User: I have an antibody Fv designed against a globin-sensor domain-containing protein from Maricaulis.

The target: MARLNPISEEHRSIQREFFRLDEDTTDRIRHMKPRLMRYAERALEGVFDHLVANPEVAHYFEISENITYLRAGMLAHCDRLFACRFDDLYYEATDQMGERHSKLEYQSHVYTAAYTNMLTRIIELAHEDRKKFSTEDLIALTRITLYDMELTVGAFHHHRIEKRDALNSDVVKIQHLLTGS

The starting design: VH: DVQLQESGPSLVKPSQTLSLTCSVTGDPKLLLLLSWIRKFPGNRLEYMGYVLGTDATEYNPSLKSRISITRDTSKNQYYLDLNSVTTEDTATYYCANLAEFYWGQGTLVTVSA VL: DIVLTQSPATLSVTPGNSVSLSCRASQSIEDDLHWYQQKSHESPRLLIKYADQPESGIPSRFSGSGSGTDFTLSINSVETEDFGMYFCQQDYIFPETFGGGTKLEIK

Folding the sequences together gives this model.
């Protein structure tokens, strides 16, 4: 995939339509935002407990300061997402998240696990509080969460492909030097 | 097991900036989101705004551009600055985490000439 | 902003009797309504969250009901320690807002 797929508003709008992020969906998320932010803050206590129990990823979370930093970043991202502004700041944040983590030597399934844990933990916390989510609330929350996950996982893979392609180009150059081409 | 403590001057003159500190001790999970609320002499409460662990903020529109909420990661402290105060800003100021419903004890600030 | 109107402003009661405090919202806030007690020189104390869920450690004589725009805090058999201010708070739409309060006092 070429880098020319610049993040134009036309491409972003088509993708939002594909995910069914219509005005009813986004208006519903904006109305729920204060509640969602409180549940997201509480959910972040448990998200890393589950992730660090996986030995494949546990070493990324050995320092408690790293966990605090990551939790703060995740809550700030929820704040941007649930505002449903879909502005340049939001899309830059998703790309930067994918790029930063593409350099950390772990797989994209860590992202999908984190999104799954966040979404389900928010739903669990609402149930514990006997807070009513309507069917429409749950549909909206699921749509926006999966859209955000697509953007960040896509950015992660995009930046991994760029790193691989740069390495392959260097190998070709070295081969030319060694063969006297 | 989290404790919130407000501190700052008890008297501020009109047109000056009101500056308060919220100190957080105990479990650091409250570093993610901190709110400021004030109670006026007639027992009316007003939500002022919040700051996140990344310094992102959201303010009550009623305070317009007069308010600034900041934090210092190294000190576990949060700050409220309210510019161009008048006697109508006389209130008891609280820091709080409303996700867990923790409140500080409050600090009375009087604005008077 | 969502306006919360509490009534009555003052409620005088003899200990042992029961009372109800009203909070009305200017638009539907579903069940995103919380009740606090505040005594003189103290911080607000959460009593009821999400309209009808008592906070841990709150005496069973406190209960909440309502949804949408009309909410009620009930205190069965008021005790002398219950006198003070009561506030409702919404967190449905930012900015969060509070009611004007009801003062519960001895008759």
């Amino acid at each position: 995939m070429a880098r020319l797929n610049p993040i134009s508003e036309e491409h972003r709008s088509i993708q939002r339509e594909f995910f069914r992020l219509d005005e009813d969906t986004t208006d519903r998320i904006r109305h729920m935002k204060p509640r969602l932010m409180r549940y997201a803050e509480r959910a972040l206590e448990g998200v890393f407990d589950h992730l660090v129990a996986n030995p494949e990823v546990a070493h990324y979370f050995e320092i408690s300061e790293n966990i605090t930093y990551l939790r703060a970043g995740m809550l700030a991202h929820c704040d941007r997402l649930f505002a449903c502004r879909f502005d340049d700041l939001y899309y830059e944040a998703t790309d930067q998240m994918g790029e930063r983590h593409s350099k950390l030597e772990y797989q994209s399934h860590v992202y999908t696990a984190a999104y799954t844990n966040m979404l389900t933990r928010i739903i669990e916390l609402a149930h514990e509080d006997r807070k009513k989510f309507s069917t429409e609330d749950l549909i909206a929350l699921t749509r926006i969460t999966l859209y955000d996950m697509e953007l960040t996982v896509g950015a992660f893979h995009h930046h991994r492909i760029e790193k691989r392609d740069a390495l392959n180009s260097d190998v070709v150059k070295i081969q030319h030097l060694l063969t006297g081409s | 097991d989290v404790q919130l403590q407000e501190s700052g001057p008890s008297l501020v003159k009109p047109s000056q900036t009101l500056s308060l500190t919220c100190s957080v001790t105990g479990d650091p999970k409250l570093l993610l989101l901190l709110s400021w609320i004030r109670k006026f002499p007639g027992n009316r409460l007003e939500y002022m705004g919040y700051v996140l662990g990344t310094d992102a903020t959201e303010y009550n529109p009623s305070l317009k551009s007069r308010i600034s909420i900041t934090r210092d990661t190294s000190k576990n402290q949060y700050y409220l600055d309210l510019n161009s105060v008048t006697t109508e800003d006389t209130a008891t100021y609280y820091c709080a985490n409303l996700a867990e419903f923790y409140w500080g004890q409050g600090t009375l600030v009087t604005v008077s000439a | 902003d969502i306006v919360l109107t509490q009534s009555p402003a003052t409620l005088s009661v003899t200990p042992g009797n029961s009372v109800s405090l009203s909070c009305r919202a200017s638009q539907s806030i579903e069940d995103d309504l919380h009740w606090y007690q505040q005594k003189s020189h103290e911080s607000p104390r959460l009593l009821i969250k999400y309209a009808d869920q008592p906070e841990s450690g709150i005496p069973s004589r406190f209960s909440g009901s309502g949804s949408g725009t009309d909410f009620t805090l009930s205190i069965n058999s008021v005790e002398t320690e219950d006198f003070g201010m009561y506030f409702c708070q919404q967190d449905y739409i930012f900015p969060e807002t509070f009611g004007g309060g009801t003062k519960l006092e001895i008759k």

How does it sit?

Model: It lies mainly across the target's helices. All structures and binding effects here are computed predictions, not measurements. Numbering is sequential along each chain, and binder residues carry a VH or VL label.

VH Leu32 rests against target Glu41, Arg71 and Ala72, and VH Leu52 against target Met37, Leu75, Ala76 and Asp79. VL relies more on charge: VL Asp31 and Asp32 form salt bridges with target Lys131, VL Asp91 with target Arg38, and VL Lys49 with target Asp129.

User: What happens to binding with VH Leu30 to Lys and VL Asp91 to Ala?

Model: It is predicted to go up, and this becomes the working design. VH Lys30 reaches target Glu45, where the leucine had no steady partner. VL Ala91 gives up the salt bridge to target Arg38, but VL His34 now hydrogen-bonds to that arginine, and VL Tyr50 meets target Tyr39. The smaller side chain may let its neighbours settle, though either substitution could be responsible.

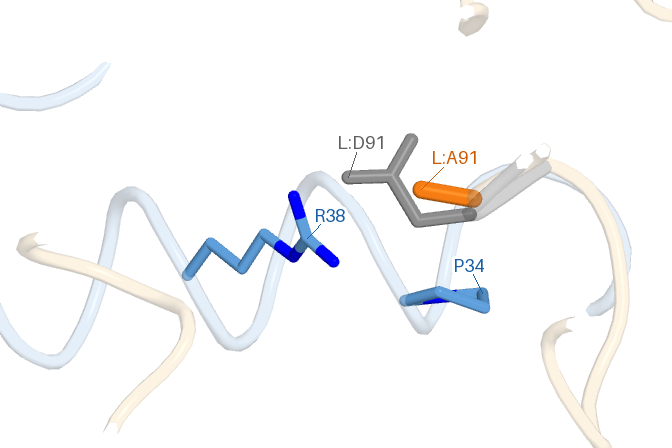
VL Asp91 to Ala, with the old side chain gray, the new one orange, and target Pro34 and Arg38 blue. The close-ups each come from a single predicted structure, whose polar contacts are dashed; the description keeps to bonds found in a majority of the models.

User: Is a variant with VH Leu98 to Val and VL Asp31 to Leu tighter or looser than the working design?

Model: Much looser, by prediction, with no reliable placement on the target. VH Leu98 only grazed target Arg38, while VL Asp31 paired with target Lys131. Leucine cannot keep that salt bridge, which is one plausible cause.

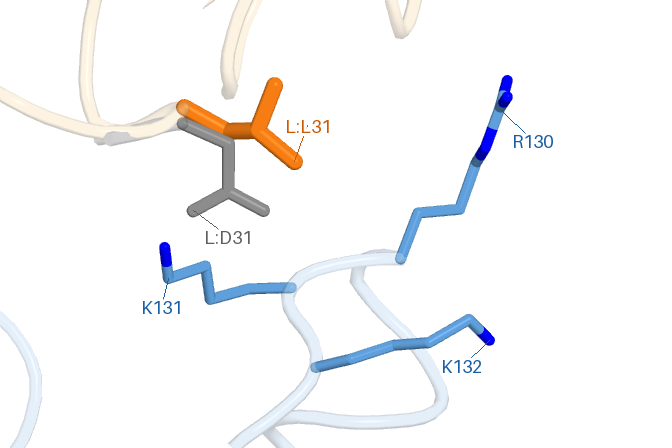
VL Asp31 to Leu beside target Arg130, Lys131 and Lys132.

User: What is your best estimate for VH Thr54 to Ser, VH Ala99 to His, VL Asp32 to Gln and VL His34 to Tyr?

Model: They greatly weaken predicted binding, and the pose becomes uncertain. VL Asp32 bridged target Arg35 and Lys131, and VH Thr54 touched target Ala72 and Ala76. VH Ala99 and VL His34 both met target Arg38, so larger rings may crowd it, but this step cannot separate crowding from lost charge.

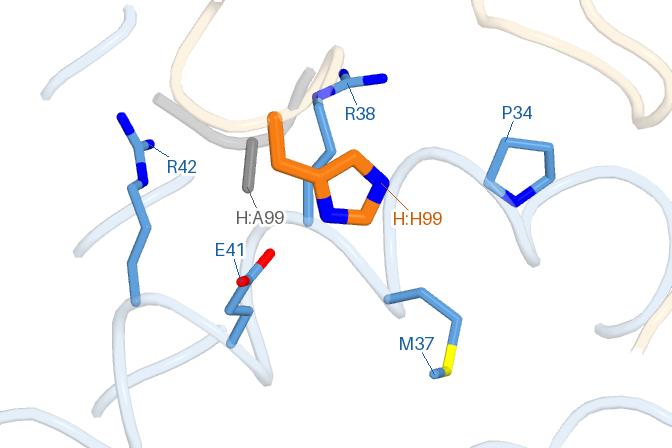
VH Ala99 to His near target Arg38, Glu41 and Arg42.

User: Weaker or stronger: VH Gly53 to Phe with VL Phe94 to Tyr?

Model: Weaker, as modelled. VH Phe53 covers target Thr68 and Ala72, and VL Tyr94 lies against target Lys33 and Pro34, where both old residues made little contact. However, VH Leu32 loses its backbone hydrogen bond to target Glu41, and VH Tyr50 no longer leans on target Asp79. Those losses may outweigh the added surface.

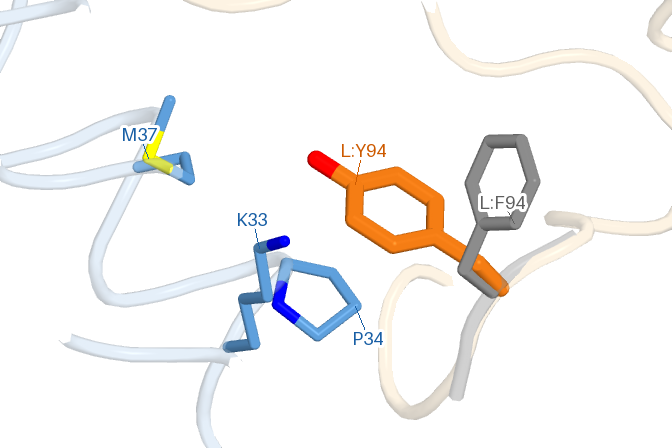
VL Phe94 to Tyr beside target Lys33, Pro34 and Met37.

User: What happens with VL Ile93 to Ser and VL Glu96 to Ser?

Model: Predicted binding drops sharply, and no dependable pose emerges. VL Ile93 sat against target His31, while VL Glu96 touched target Pro34 and paired with Arg38. Serine is probably too short for either role, and it has no charge to offer arginine.

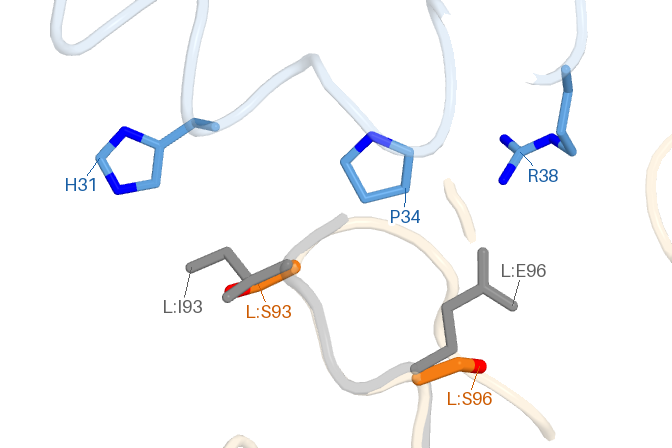
VL Ile93 to Ser and VL Glu96 to Ser, with target His31, Pro34 and Arg38.

User: Do VH Lys30 to Ile and VH Leu52 to Ile make a tighter or a looser binder?

Model: Tighter, by prediction, and both join the working design. Their partners stay the same: target Glu45 for VH Ile30, and target Leu75, Ala76 and Asp79 for VH Ile52. Nearby, VH Ala56 replaces VH Thr54 against target Ala76. Isoleucine branches closer to the backbone and may seat that loop differently, but the contacts do not clearly explain the gain.

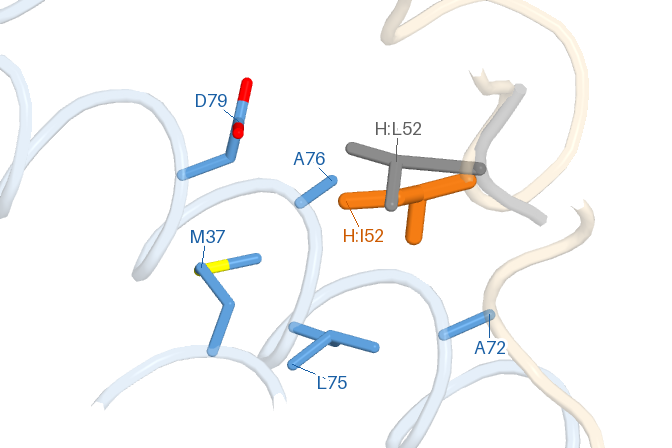
VH Leu52 to Ile beside target Leu75, Ala76 and Asp79.

User: Would you expect VH Gly53 to Asp and VH Ala99 to Pro to strengthen, weaken or preserve binding?

Model: Weaken it greatly, by this estimate. VH Asp53, like the glycine, only brushes target Ala72. VH Pro99 keeps target Arg38 and Glu41 but loses Arg42, and the hydrogen bond from VL His34 to target Arg38 disappears. Proline may constrain the loop, while the aspartate brings a charge with no evident partner.

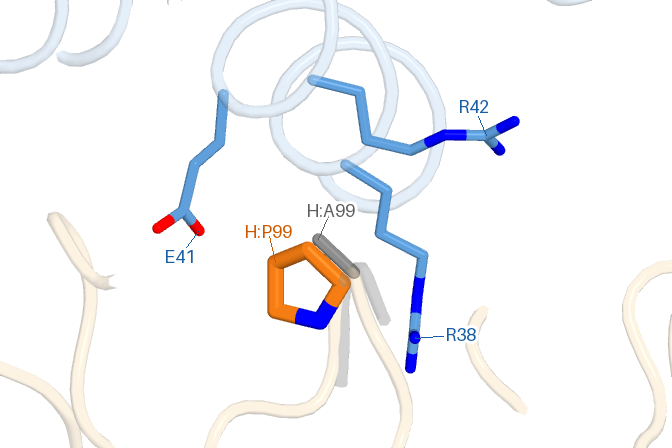
VH Ala99 to Pro with target Arg38, Glu41 and Arg42.

User: Weaker or stronger: VH Leu32 to Ile, VH Tyr50 to Trp, VL Lys49 to Arg and VL Ala91 to Phe?

Model: Weaker, in the prediction. VH Ile32 no longer reaches target Leu44, and VH Trp50 lacks the tyrosine's hydrogen bond to target Asp79. VL Arg49 keeps the bridge to target Asp129, and VL Phe91 presses against target Arg35 and Arg38. The new contacts, including a bridge from VH Glu58 to target Lys33, apparently do not compensate.

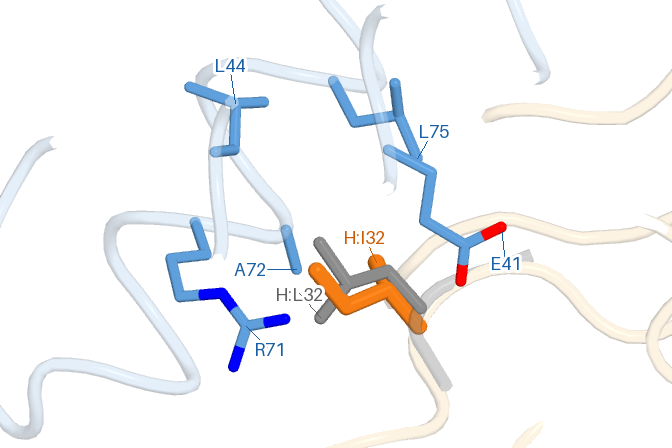
VH Leu32 to Ile among target Glu41, Leu44, Arg71, Ala72 and Leu75.

User: What happens with VH Leu33 to His and VL Gln53 to Glu?

Model: Modelled binding falls steeply, and the pose shifts. VH His33 loses the backbone hydrogen bond to target Glu41, and VH Leu32 leaves target Leu44 and Arg71. VL Glu53 keeps little of the glutamine's contact with target Asp129 and Arg130, perhaps because the aspartate repels it.

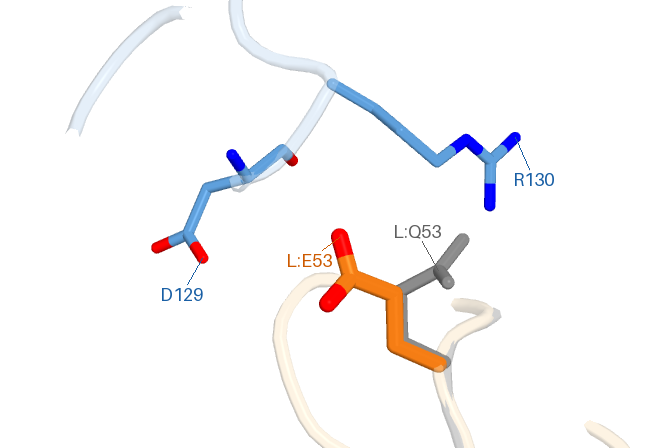
VL Gln53 to Glu near target Asp129 and Arg130, with the old binder laid onto the new pose.

User: Tighter or looser with VL Glu30 to Tyr and VL Lys49 to Arg?

Model: Far looser, as computed, with no trustworthy pose. VL Glu30 sat near the like-charged target Asp137 but also bridged target Arg35, so tyrosine removes an attraction along with a repulsion. VL Arg49 kept its bridge to target Asp129 in an earlier step, which points tentatively to the tyrosine.

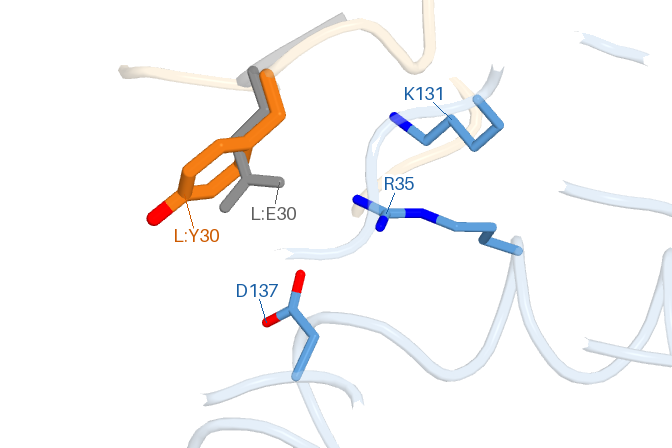
VL Glu30 to Tyr near target Arg35, Lys131 and Asp137, with the variant laid onto the earlier design's pose.

User: What is your estimate for VH Leu31 to Tyr, VH Leu32 to Asp, VL Gln53 to Lys and VL Ala91 to Trp?

Model: Much weaker predicted binding, without a settled pose. VH Leu31 and VL Ala91 made only glancing contacts, and VL Gln53 lay along target Asp129 and Arg130. VH Leu32 was nestled among target Glu41, Leu44 and Leu75, where an aspartate would face both a like charge and nonpolar neighbours. That is a likely cost, though not an isolated one.

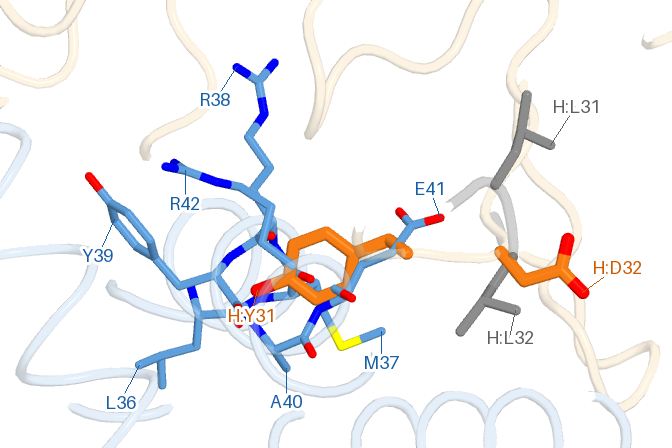
VH Leu32 to Asp and VH Leu31 to Tyr near target Met37, Arg38 and Glu41, with the variant laid onto the earlier design's pose.

User: Weaker or stronger: VH Ile52 to Val, VL Glu30 to Ser, VL Tyr50 to Arg and VL Ala91 to Pro?

Model: Far weaker, by prediction, and the binder cannot be placed reliably. The step shortens the side chain facing target Leu75 and Ala76, removes an acid paired with target Arg35, and replaces the tyrosine hydrogen-bonded to target Tyr39. Proline may also distort its loop. Any of these could matter.

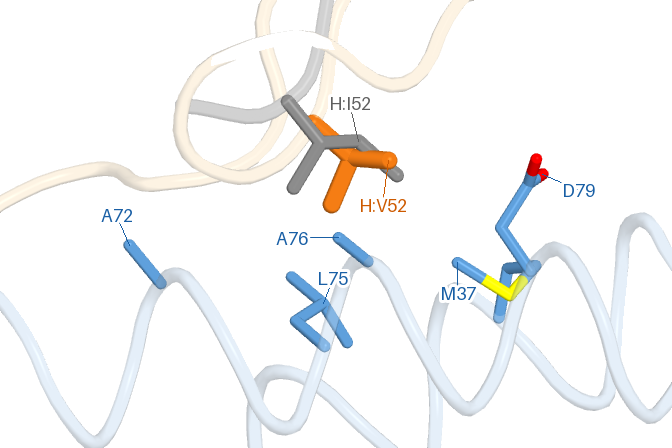
VH Ile52 to Val beside target Leu75, Ala76 and Asp79.

User: What happens with VL Asp32 to Gln and VL Tyr92 to Phe?

Model: Expected binding goes far down, and the pose is unresolved. VL Tyr92 rested on target His31, and phenylalanine at least retains the ring. Glutamine cannot retain the salt bridges from VL Asp32 to target Arg35 and Lys131. Both steps containing that substitution fare badly, suggesting the charge matters.

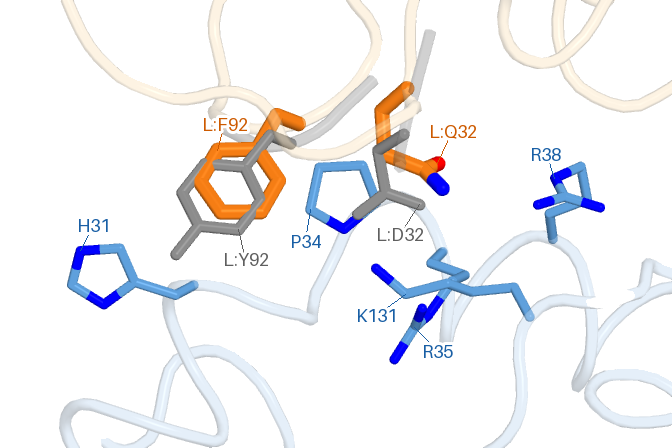
VL Tyr92 to Phe and VL Asp32 to Gln, with target His31, Arg35 and Lys131.

User: Tighter or looser with VH Gly53 to Phe, VH Ala56 to Val, VH Glu100 to Arg and VL Phe94 to Tyr?

Model: Tighter, as predicted, and all four enter the working design. VH Arg100 turns a like-charge encounter with target Glu45 into a salt bridge. VH Val56 keeps target Ala76 and adds Asp79, VH Phe53 covers target Tyr69, Ala72 and Gly73, and VL Tyr94 meets target Lys33 and Pro34.

The two aromatic substitutions lowered predicted binding as a pair earlier. The difference may come from their new companions or the changed working design. The charge reversal is an appealing explanation, but no variant tests it alone.

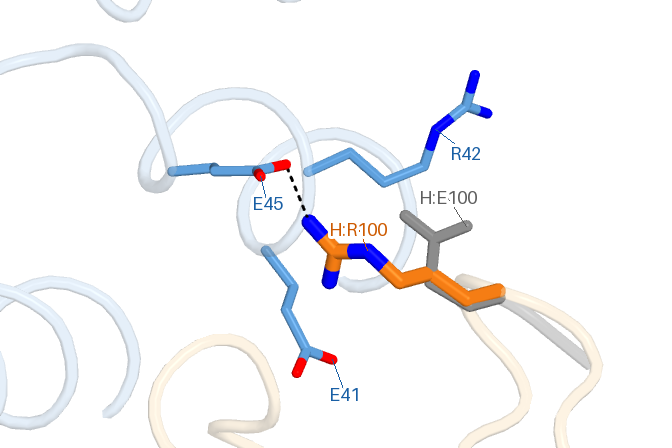
VH Glu100 to Arg beside target Glu41, Arg42 and Glu45.

User: How would you judge VH Leu33 to Phe, VH Ile52 to Leu, VL Asp31 to Tyr and VL Glu96 to Gln?

Model: They weaken predicted binding severely, leaving no credible pose. The VL substitutions remove acids paired with target Lys131 and Arg38, and VH Phe33 may crowd target Leu75. Earlier designs held a pose with VH Leu52, so that reversal seems the least likely cause.

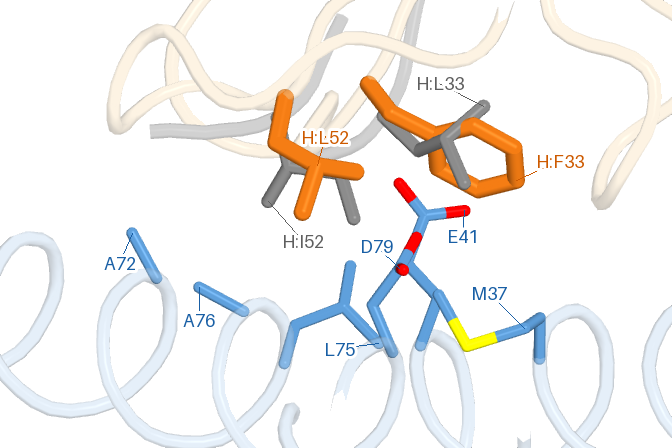
VH Ile52 to Leu and VH Leu33 to Phe, with target Glu41, Leu75 and Ala76.

User: Weaker or stronger: VH Ile52 to Phe with VL Glu30 to Ile?

Model: Much weaker, as modelled, and the placement is again uncertain. A ring may be too bulky where VH Ile52 met target Leu75 and Ala76, and VL Ile30 cannot form the glutamate's bridge to target Arg35.

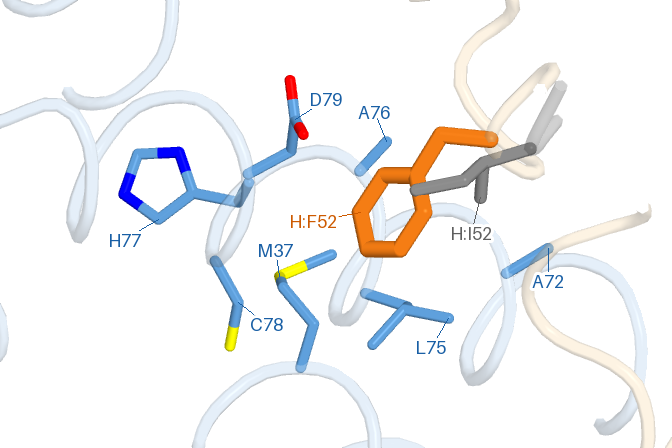
VH Ile52 to Phe near target Leu75, Ala76 and Asp79, with the variant laid onto the earlier design's pose.

User: What happens with VH Ala99 to Asn and VL Ile93 to Val?

Model: Binding is predicted to go down. VL Val93, like the isoleucine by this stage, only skims target His31 and Pro34. VH Asn99 gains a hydrogen bond to target Glu41, and VL adds polar contacts to target Asp129 and Arg130. Yet target Arg38 loses its hydrogen bonds to VL His34 and the backbone of VH Leu98, which may cost more.

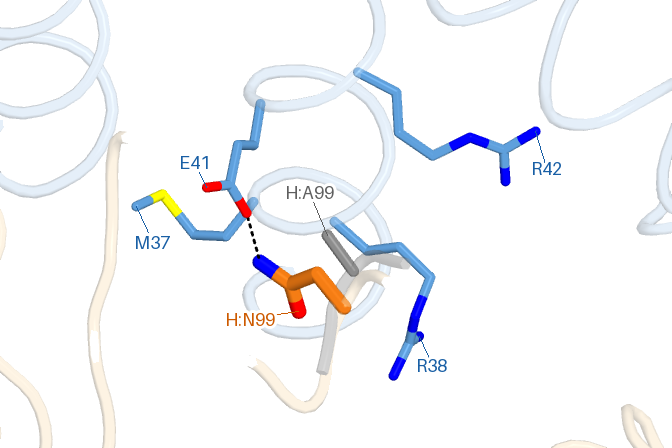
VH Ala99 to Asn with target Met37, Arg38, Glu41 and Arg42.

User: Which design comes out best overall?

Model: The working design with VH Ile30, Ile52, Phe53, Val56 and Arg100, plus VL Ala91 and Tyr94. Its predicted binding is far better than the starting design's, and its interface is modelled with confidence.

Its sequence: VH: DVQLQESGPSLVKPSQTLSLTCSVTGDPKILLLLSWIRKFPGNRLEYMGYVIFTDVTEYNPSLKSRISITRDTSKNQYYLDLNSVTTEDTATYYCANLARFYWGQGTLVTVSA VL: DIVLTQSPATLSVTPGNSVSLSCRASQSIEDDLHWYQQKSHESPRLLIKYADQPESGIPSRFSGSGSGTDFTLSINSVETEDFGMYFCQQAYIYPETFGGGTKLEIK

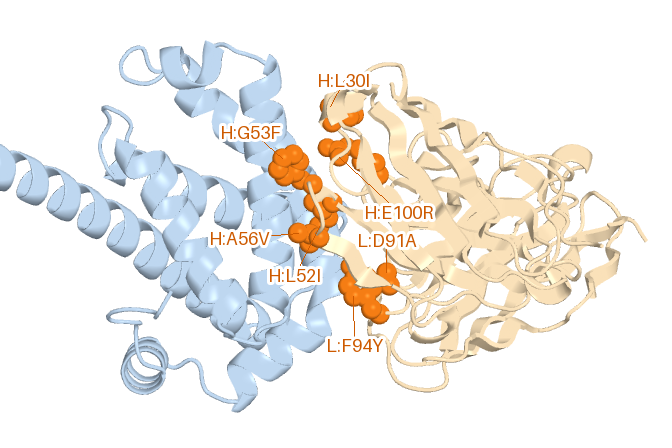
The whole final complex, with the target pale blue, the binder pale orange, and side chains that differ from the start as orange spheres.

User: So what does this target want from a binder?

Model: The predictions favor well-fitted nonpolar side chains around target Leu44, Ala72, Leu75 and Ala76: VH Leu32, Leu33 and Ile52, joined in the best combination by VH Phe53 and Val56. They also favor complementary charges, with acids at VL 30, 31, 32 and 96 facing target Arg35, Arg38 and Lys131, and bases at VH 100 and VL 49 facing target Glu45 and Asp129. Hydrogen bonds complete the fit: VH Tyr50 to target Asp79, VL Tyr50 to target Tyr39, VL His34 to target Arg38, and VH Asn97 and the backbone of VH 32 and 33 to target Glu41.

They favor keeping alanine at VH 99 and VL 91, beside target Arg38. They disfavor removing those VL acids, putting charge at VH 32, resizing VH 52, or adding contacts at the expense of existing hydrogen bonds. Since every step combines substitutions, these preferences are inferences about each position.